# Fitting an antibody to a helical patch, edit by edit

The target is a regulator of ribonuclease activity B domain-containing protein from Bacteroidota: MQTDLTQLKSIFIKMNEDGFDTKSSLKWSFYFIDTRKDKLELLFRELKDYNYVIEKFDFNKDDEWVLQVSKIDSLTPEKLHKRNIAFNELADFYDAKLYDGWDVEKL

The starting binder is an antibody Fv: VH: EVQLVQSGAEVKKPGASVKVSCKASGYTKGFNYMHWVRQAPGQGLEWIGYIYPNKGRPTYRRKFQGRVTMTADTSTSTVYMELSSLRSEDTAVYYCARLTFSLDIDETLTYWGQGTLVTVSS VL: DVQVTQSPSSLSASVGDRVTITCRSSQSVYDDSYLNSLSWYLHKPGKAPQLLIYETSNRASGVPDRFSGSGSGTDFTLTISSLQPEDFATYYCQQNYGHVWTFGQGTKVEIK

Folding the sequences together gives this model.
């Protein structure tokens, strides 16, 4: 996933304008993609030690597995940027196709 | 609880090779990779390169390319650094170091081996 | 290639002194993340290097609060607010740029 701190700062400003309280705890989701389920299962074992949980783990129409994990967290643009960098490295470490991105929802 | 234990001191002649081992014990959260750093007498710390143990794909500082080989044996949790065509200026203490990145608290942890003295003399 | 330069190369100080060491990098630290960050190490002969500061200003676990780091971009500072007997050592700044490590040449802090 491409990650840019300036872009994230702009996104957070827009989220606050749209009624998200980005300073509060929110449910943050992160998405990993590969053609093999077993690689994503190994990757999740790493994330489980950091209290991430599986939201969804499904095979899609493009013949790919999509792992959605979530955590209740209070992130800033700087912290999310660091998280995105770490998750790109995590996907590379387990030979997953990619870390596909993030989203957030209110509790 | 992570410990990095290196092989013992070595004495080599010019033109020989040396292979230093670094064995990891204990569980490490997150992903990590192994670096090698040396310090010659009276000199500063000098980075040599790194390896991803599970992939066995090293990257070397340009100065060392062609003389250094890093390998990993995942079954023993051991990483090796071999330096060939030794010269007297390769006399140094060689350290393995692991940098671990926490996936939730943004903390950097480093673990260093105890060092291995390699002496190159005629 | 990233180049990292420390100043001074050495200094003499007494217990209780405030010590300041500077570090300049040829490659800007844009986001101070795992792969693009500036760290400080303490090194004593016969011991492994010890991480003091990571990501510009964060003290590593167990590091006393007399050690602080600051800076941005290409210019960084390590400060020891009140030098103690155990602080006489050589200090290194170190930049990660991707997975590549670059150490400064070191600053030797000696007893006056």
């Amino acid at each position: 996933m491409q990650t840019d701190l300036t872009q994230l700062k702009s996104i957070f400003i827009k989220m606050n304008e749209d009624g998200f309280d980005t300073k509060s705890s929110l449910k943050w989701s992160f998405y990993f993609i590969d053609t093999r389920k077993d690689k994503l299962e190994l990757l999740f074992r790493e994330l489980k030690d950091y209290n991430y949980v599986i939201e969804k783990f499904d095979f899609n129409k493009d013949d790919e597995w999509v792992l959605q994990v979530s955590k209740i967290d209070s992130l800033t643009p700087e912290k999310l940027h660091k998280r995105n960098i770490a998750f790109n490295e995590l996907a590379d470490f387990y030979d997953a196709k990619l870390y596909d991105g993030w989203d957030v929802e209110k509790l | 609880e992570v410990q990095l234990v290196q092989s013992g001191a070595e004495v080599k002649k010019p033109g020989a090779s040396v292979k230093v081992s670094c064995k990891a014990s204990g569980y490490t959260k997150g992903f990590n990779y192994m670096h090698w750093v040396r310090q010659a007498p009276g000199q500063g710390l000098e980075w040599i390169g790194y390896i991803y143990p599970n992939k066995g794909r090293p990257t070397y500082r340009r100065k060392f390319q062609g003389r250094v080989t890093m390998t990993a044996d995942t079954s023993t949790s051991t990483v090796y650094m071999e330096l060939s065509s030794l010269r007297s200026e390769d006399t140094a203490v060689y350290y393995c170091a692991r940098l671990t990145f926490s996936l939730d608290i943004d903390e950097t942890l480093t673990y260093w081996g105890q060092g291995t003295l390699v002496t190159v003399s005629s | 290639d990233v180049q990292v330069t420390q100043s001074p190369s050495s200094l003499s100080a007494s217990v209780g002194d405030r010590v300041t060491i500077t570090c300049r990098s040829s490659q800007s630290v844009y986001d101070d993340s795992y792969l693009n960050s500036l760290s400080w190490y303490l090194h004593k002969p016969g011991k492994a290097p010890q991480l003091l500061i990571y990501e510009t200003s964060n003290r590593a676990s167990g590091v006393p609060d007399r050690f602080s780091g600051s800076g941005s971009g290409t210019d960084f500072t390590l400060t020891i607010s009140s030098l103690q007997p155990e602080d006489f050592a050589t200090y290194y700044c170190q930049q990660n740029y991707g997975h590549v490590w670059t150490f400064g040449q070191g600053t030797k802090v000696e007893i006056k």

HC and LC mark the binder's heavy and light chains, each numbered sequentially rather than by an antibody scheme.

The site is mostly helical. Target Tyr50, Ile85, Ala86, Phe87, Leu90 and Phe93 offer hydrophobic surface, among charged residues such as Lys82, Arg83, Glu89 and Asp95. Every structure and outcome here comes from computation, not experiment.

## Candidate 1

Do HC p.Ser102Asp and LC p.Ser33Phe make a better, worse or equivalent binder? A better one, by prediction, so this becomes the working design.

In CDR-L1, Ser33 only grazes target Lys82 and Ile85, whereas the larger phenylalanine rests against target Gln2. HC position 102, in CDR-H3, just brushes target Tyr50 either way. Added packing may help, but other contacts also rearrange, and neither edit is tested alone.

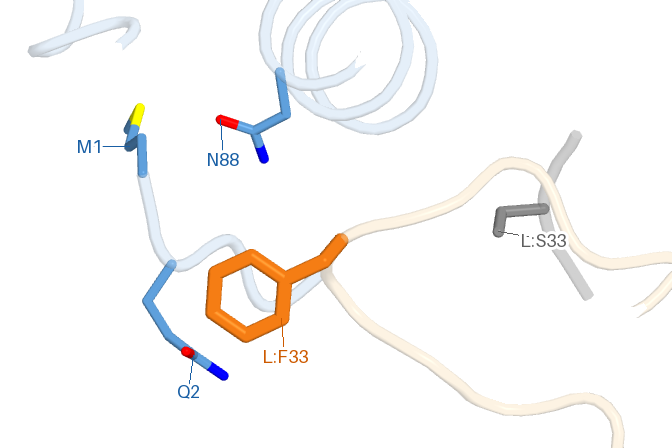
LC p.Ser33Phe, with the old side chain gray, the new one orange, and target Met1, Gln2 and Asn88 blue. Here and below, any dashes link polar atoms that lie close in one sampled model; the text counts only contacts that most of the models share.

## Candidate 2

Suppose we swap in HC p.Asn54Gly and LC p.Phe33Pro: is that an upgrade? No, it is a large predicted downgrade.

Beforehand, Asn54 in CDR-H2 lies against target Phe93, and LC Phe33 against target Gln2. The variant has no reliable pose. Glycine may loosen one loop while proline constrains the other.

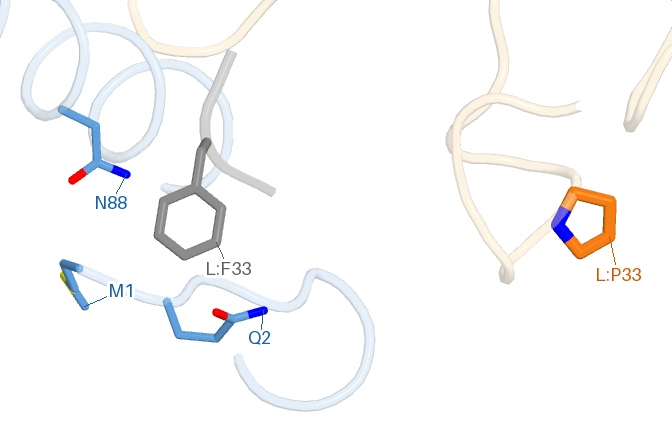
LC p.Phe33Pro near target Met1, Gln2 and Asn88.

## Candidate 3

Does HC p.Phe31Pro outperform the working design? No, it is predicted to bind far worse.

Phe31, in CDR-H1, covers target Ala86, Glu89 and Leu90, and its backbone hydrogen-bonds to target Glu46. Proline lacks both the aromatic ring and a backbone NH, which may be why no convincing pose emerges.

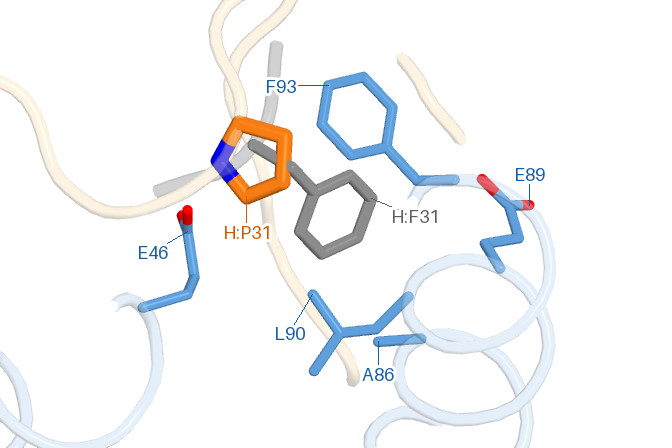
HC p.Phe31Pro with target Glu46, Ala86, Glu89 and Leu90.

## Candidate 4

Is binding worse or better with HC p.Phe31Trp and HC p.Tyr33Asn? Much worse, the prediction says.

The complex cannot be placed with confidence. Tryptophan may be too bulky for Phe31's spot on the target helix, though shrinking nearby HC Tyr33, which skims target Glu89, could also matter.

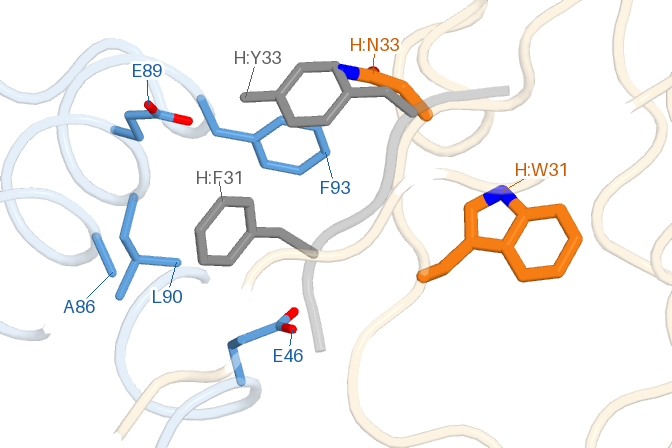
HC p.Phe31Trp and p.Tyr33Asn facing target Ala86, Glu89 and Leu90.

## Candidate 5

Would a colleague be right that HC p.Tyr27Ile with HC p.Tyr33His weakens binding? No, predicted binding strengthens, and both edits carry forward.

These CDR-H1 tyrosines hardly reach target Asp49 and Glu89, respectively, and their replacements make no steady target contact. The contacts do not explain the gain.

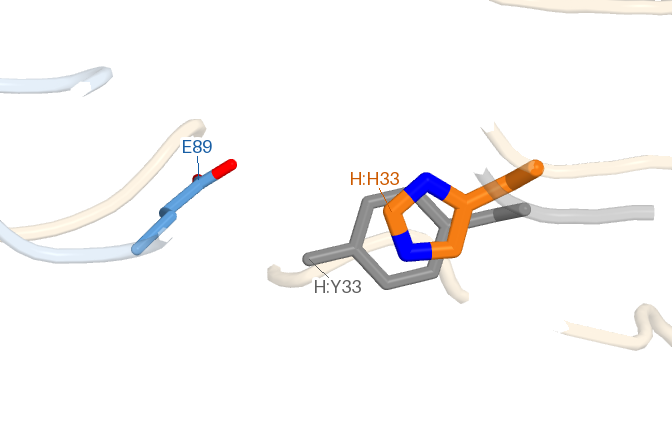
HC p.Tyr33His near target Glu89.

## Candidate 6

What do HC p.Asp104Tyr and HC p.Asp106Glu do to affinity? They sharply reduce predicted affinity.

In CDR-H3, Asp104 leans on target Tyr50 and forms a salt bridge with Lys71, while HC Asp106 pairs with target Arg83. Tyrosine removes one charge and glutamate pushes the other farther out. That plausibly spoils the pairing, although there is no dependable pose to check.

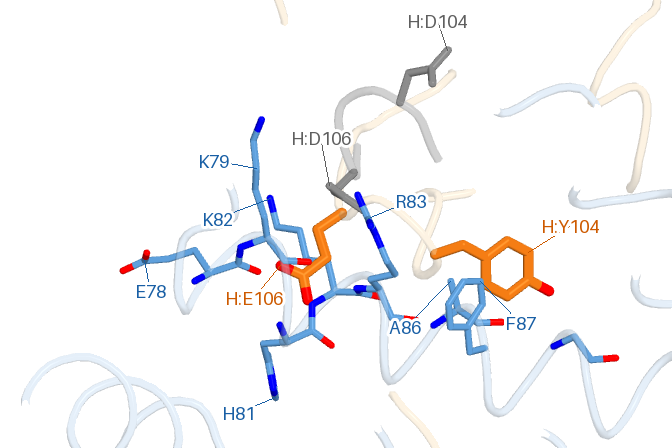
HC p.Asp104Tyr and p.Asp106Glu with target Lys79, Arg83 and Phe87.

## Candidate 7

Weigh up HC p.Tyr52Leu with LC p.Phe33Tyr: better, worse or equivalent? The computed result is far worse, with the pose unresolved.

In the working design, Tyr52 of CDR-H2 hydrogen-bonds to target Glu46 and meets Phe93. LC Phe33 sits against target Met1 and Gln2. Leucine cannot make that hydrogen bond, and the added LC hydroxyl may fit poorly; either could contribute.

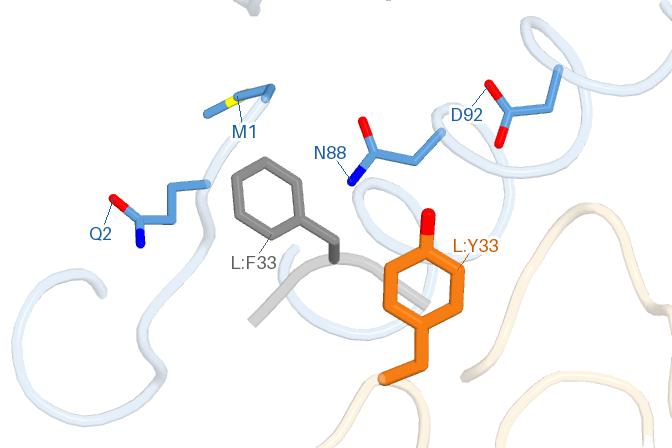
LC p.Phe33Tyr near target Met1, Gln2, Asn88 and Asp92.

## Candidate 8

Would swapping in HC p.Phe31Pro and HC p.Asn54Gly together be an upgrade? No, it is modelled as a downgrade.

HC Pro31 contacts target Ala86 and Glu89 but gives up Leu90. Both edited positions lose hydrogen bonds to target Glu46, and HC Gly54 merely grazes target Phe93. Those losses probably outweigh a new salt bridge between HC Lys29 and target Asp49.

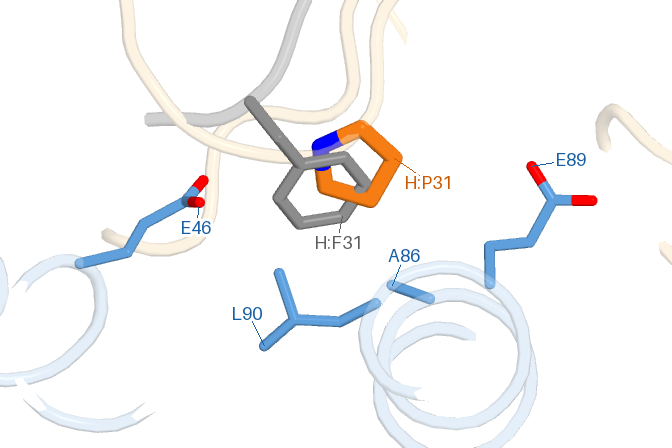
HC p.Phe31Pro beside target Glu46, Ala86, Glu89 and Leu90.

## Candidate 9

Does HC p.Phe31Pro with HC p.Pro58Thr beat the working design? No, it underperforms in the prediction.

HC Pro31 now lies against target Glu89, Leu90 and Phe93, without phenylalanine's Ala86 contact or backbone bond to Glu46. HC position 58 has no lasting target contact before or after, so suspicion falls mainly on position 31.

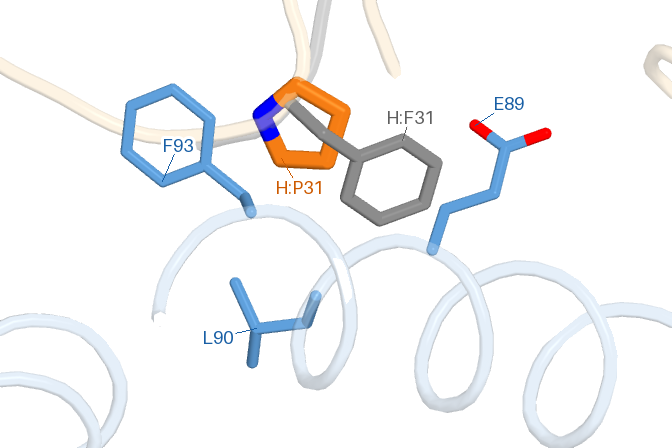
HC p.Phe31Pro with target Glu89, Leu90 and Phe93.

## Candidate 10

Is binding worse or better with HC p.Phe31Pro alone in the current working design? Predicted binding is worse.

Proline again loses target Ala86 and Glu46. Farther away, HC Lys29 releases target Asp49 and Tyr50, and HC Asp104 loses its bridge to target Lys71. The penalty is milder than in candidate 3, but proline is costly in both backgrounds without any partner edit.

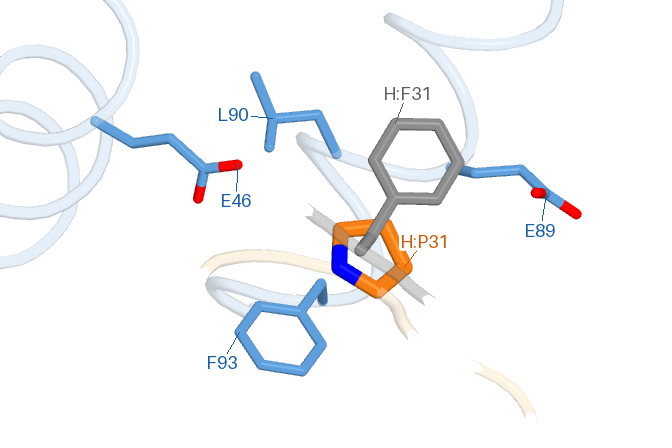
HC p.Phe31Pro near target Glu46, Glu89, Leu90 and Phe93.

## Candidate 11

Is it true that HC p.Leu103Glu with LC p.Glu55Gly binds more poorly? Yes, far more poorly by prediction, and no trustworthy pose remains.

Leu103 in CDR-H3 nestles against target Tyr50 and Phe87, where burying a charge is likely expensive. Glycine, meanwhile, removes the CDR-L2 carboxylate that pairs with target Lys82. The two effects cannot be separated.

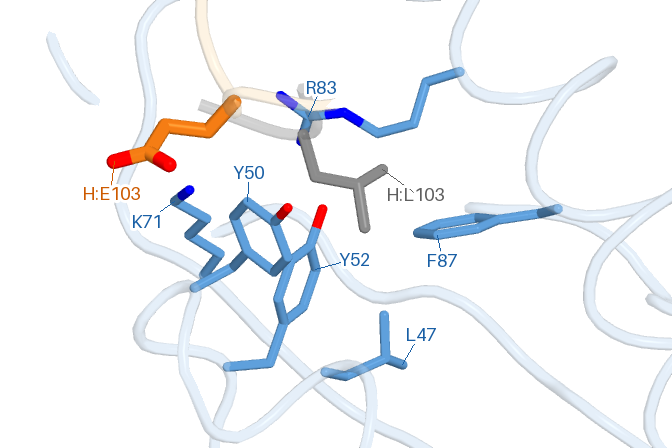
HC p.Leu103Glu among target Tyr50, Arg83 and Phe87.

## Candidate 12

What does HC p.Asn32Asp do to affinity? It raises computed affinity and joins the working design.

Neither side chain at this CDR-H1 position steadily touches the target, and HC Lys29 actually loses its hold on target Asp49 and Tyr50. The gain belongs to this edit, but the contacts leave it unexplained.

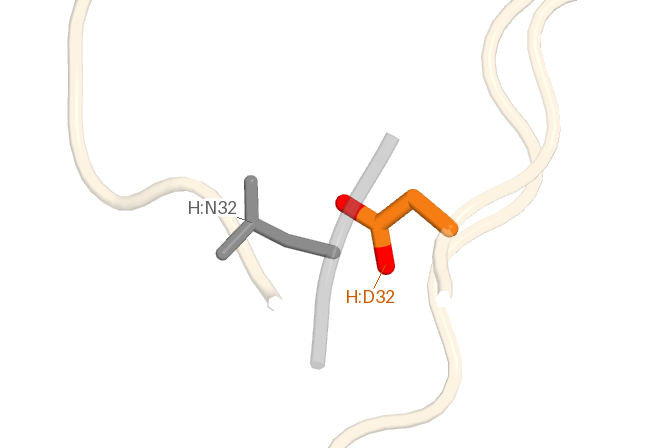
HC p.Asn32Asp, with no target residue close enough to draw.

## Candidate 13

How do HC p.Ile105Tyr and LC p.His99Asn rate: better, worse or equivalent? Far worse for modelled binding.

Position 105 in CDR-H3 only brushes target Lys79 either way. In CDR-L3, asparagine keeps histidine's hydrogen bond to target Glu89 but loses the packing against it. The whole pose shifts, suggesting that one preserved hydrogen bond is not enough to preserve the fit.

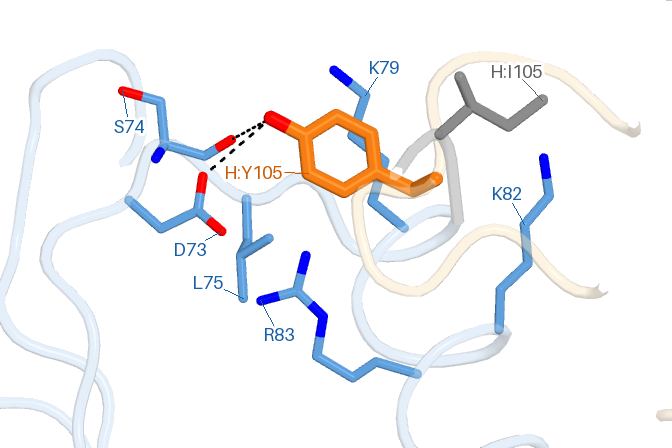
HC p.Ile105Tyr near target Leu75, Lys79, Lys82 and Arg83.

## Candidate 14

Suppose HC p.Lys29Glu and LC p.Phe33His go in: is that an upgrade? No, the prediction is a steep downgrade.

Position 29 in CDR-H1 loses a faint contact with target Tyr50, and LC position 33 skims target Ile85 instead of Asn88. LC Asp32 also ends up near target Asp4, so repulsion between like charges may contribute.

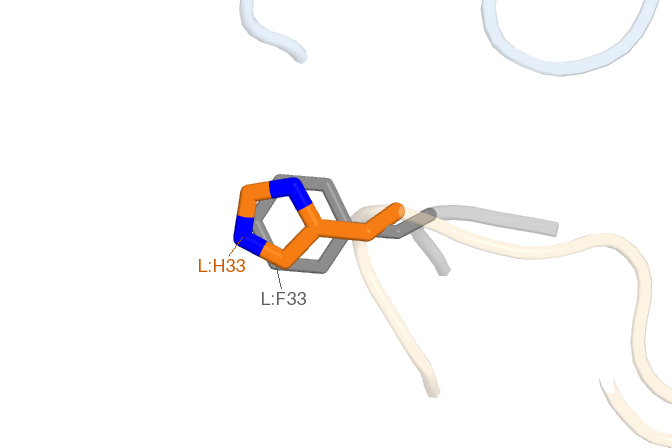
LC p.Phe33His, with no target residue within drawing range.

## Candidate 15

Does HC p.His33Arg with HC p.Tyr52Ile outperform the working design? No, it is expected to bind less well.

Arginine turns a glancing contact with target Glu89 into a salt bridge, and isoleucine still meets target Phe93. The contacts alone do not explain the decline. Perhaps an aromatic ring suits Phe93 better, or the bridge fails to repay the cost of shedding water.

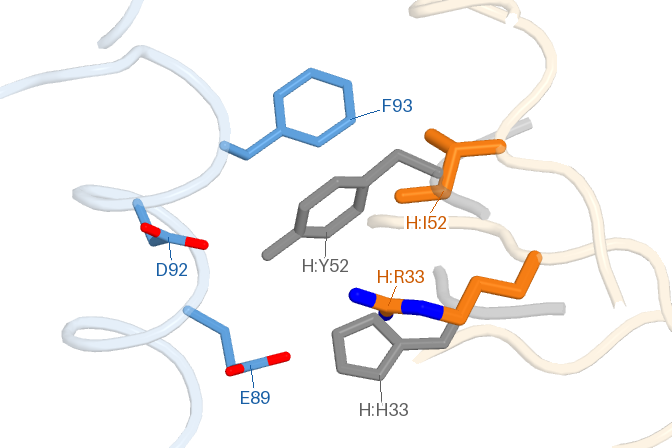
HC p.Tyr52Ile and p.His33Arg facing target Glu89, Asp92 and Phe93.

## Candidate 16

Would a colleague be right that HC p.His33Tyr with LC p.Asp32His weakens binding? Yes, predicted binding falls sharply.

The restored tyrosine hydrogen-bonds to target Glu89. In CDR-L1, histidine settles against target Thr3 and His81, where aspartate only grazed the target's first three residues. These apparent gains do not account for the result.

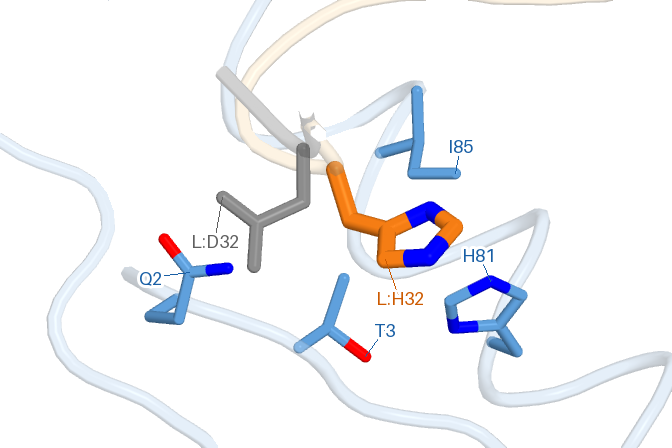
LC p.Asp32His near target Gln2, Thr3, His81 and Ile85.

## Candidate 17

What happens to affinity with HC p.Phe101Pro and HC p.Leu103Phe? It drops steeply in the prediction, leaving no credible pose.

In CDR-H3, Phe101 covers target Ala86, while HC Leu103 fits against target Tyr50 and Phe87. Proline may distort the loop, and phenylalanine may overfill leucine's space.

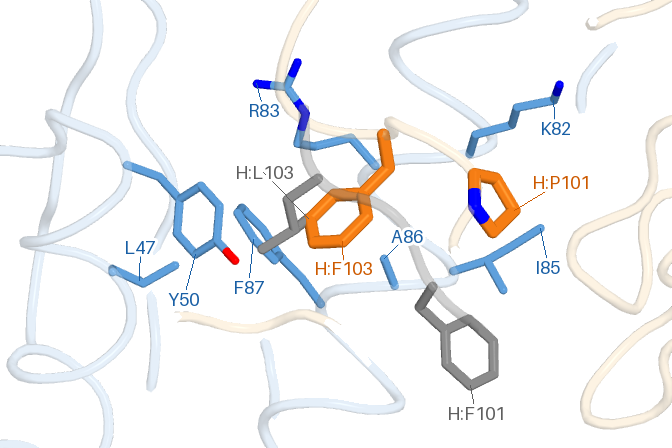
HC p.Leu103Phe and p.Phe101Pro with target Tyr50, Ala86 and Phe87.

## What this target wants

The best design is candidate 12, predicted to bind far better than the start. It carries HC p.Tyr27Ile, p.Asn32Asp, p.Tyr33His and p.Ser102Asp, plus LC p.Ser33Phe.

Its sequence is: VH: EVQLVQSGAEVKKPGASVKVSCKASGITKGFDHMHWVRQAPGQGLEWIGYIYPNKGRPTYRRKFQGRVTMTADTSTSTVYMELSSLRSEDTAVYYCARLTFDLDIDETLTYWGQGTLVTVSS VL: DVQVTQSPSSLSASVGDRVTITCRSSQSVYDDFYLNSLSWYLHKPGKAPQLLIYETSNRASGVPDRFSGSGSGTDFTLTISSLQPEDFATYYCQQNYGHVWTFGQGTKVEIK

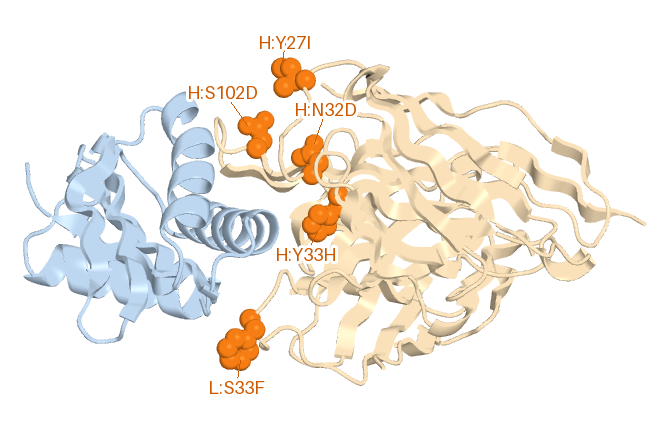
The final complex, with the target pale blue, the binder pale orange and side chains that differ from the start as orange spheres.

The predictions favor a closely fitted hydrophobic center: HC Phe31 on target Ala86 and Leu90, HC Phe101 on target Ala86, HC Leu103 on target Tyr50 and Phe87, HC Tyr52 on target Phe93, and LC Leu35 on target Ile85.

Around it, they favor complementary polar partners. Acidic HC Asp106 and LC Glu55 meet target Arg83 and Lys82, basic HC Lys55 meets target Asp95, and LC His99 hydrogen-bonds to target Glu89. HC Asn54 and Asp104 rest against target Phe93 and Tyr50. Of all these positions, only HC Phe31 is edited alone, so the other preferences are less certain.

The modelled gains come from edits at the margins, where the original residues touch the target lightly or not at all. The predictions argue against proline at HC position 31 and, more tentatively, against proline or glycine at other contact positions, extra bulk or charge in the hydrophobic center, and disrupting the salt bridges around it.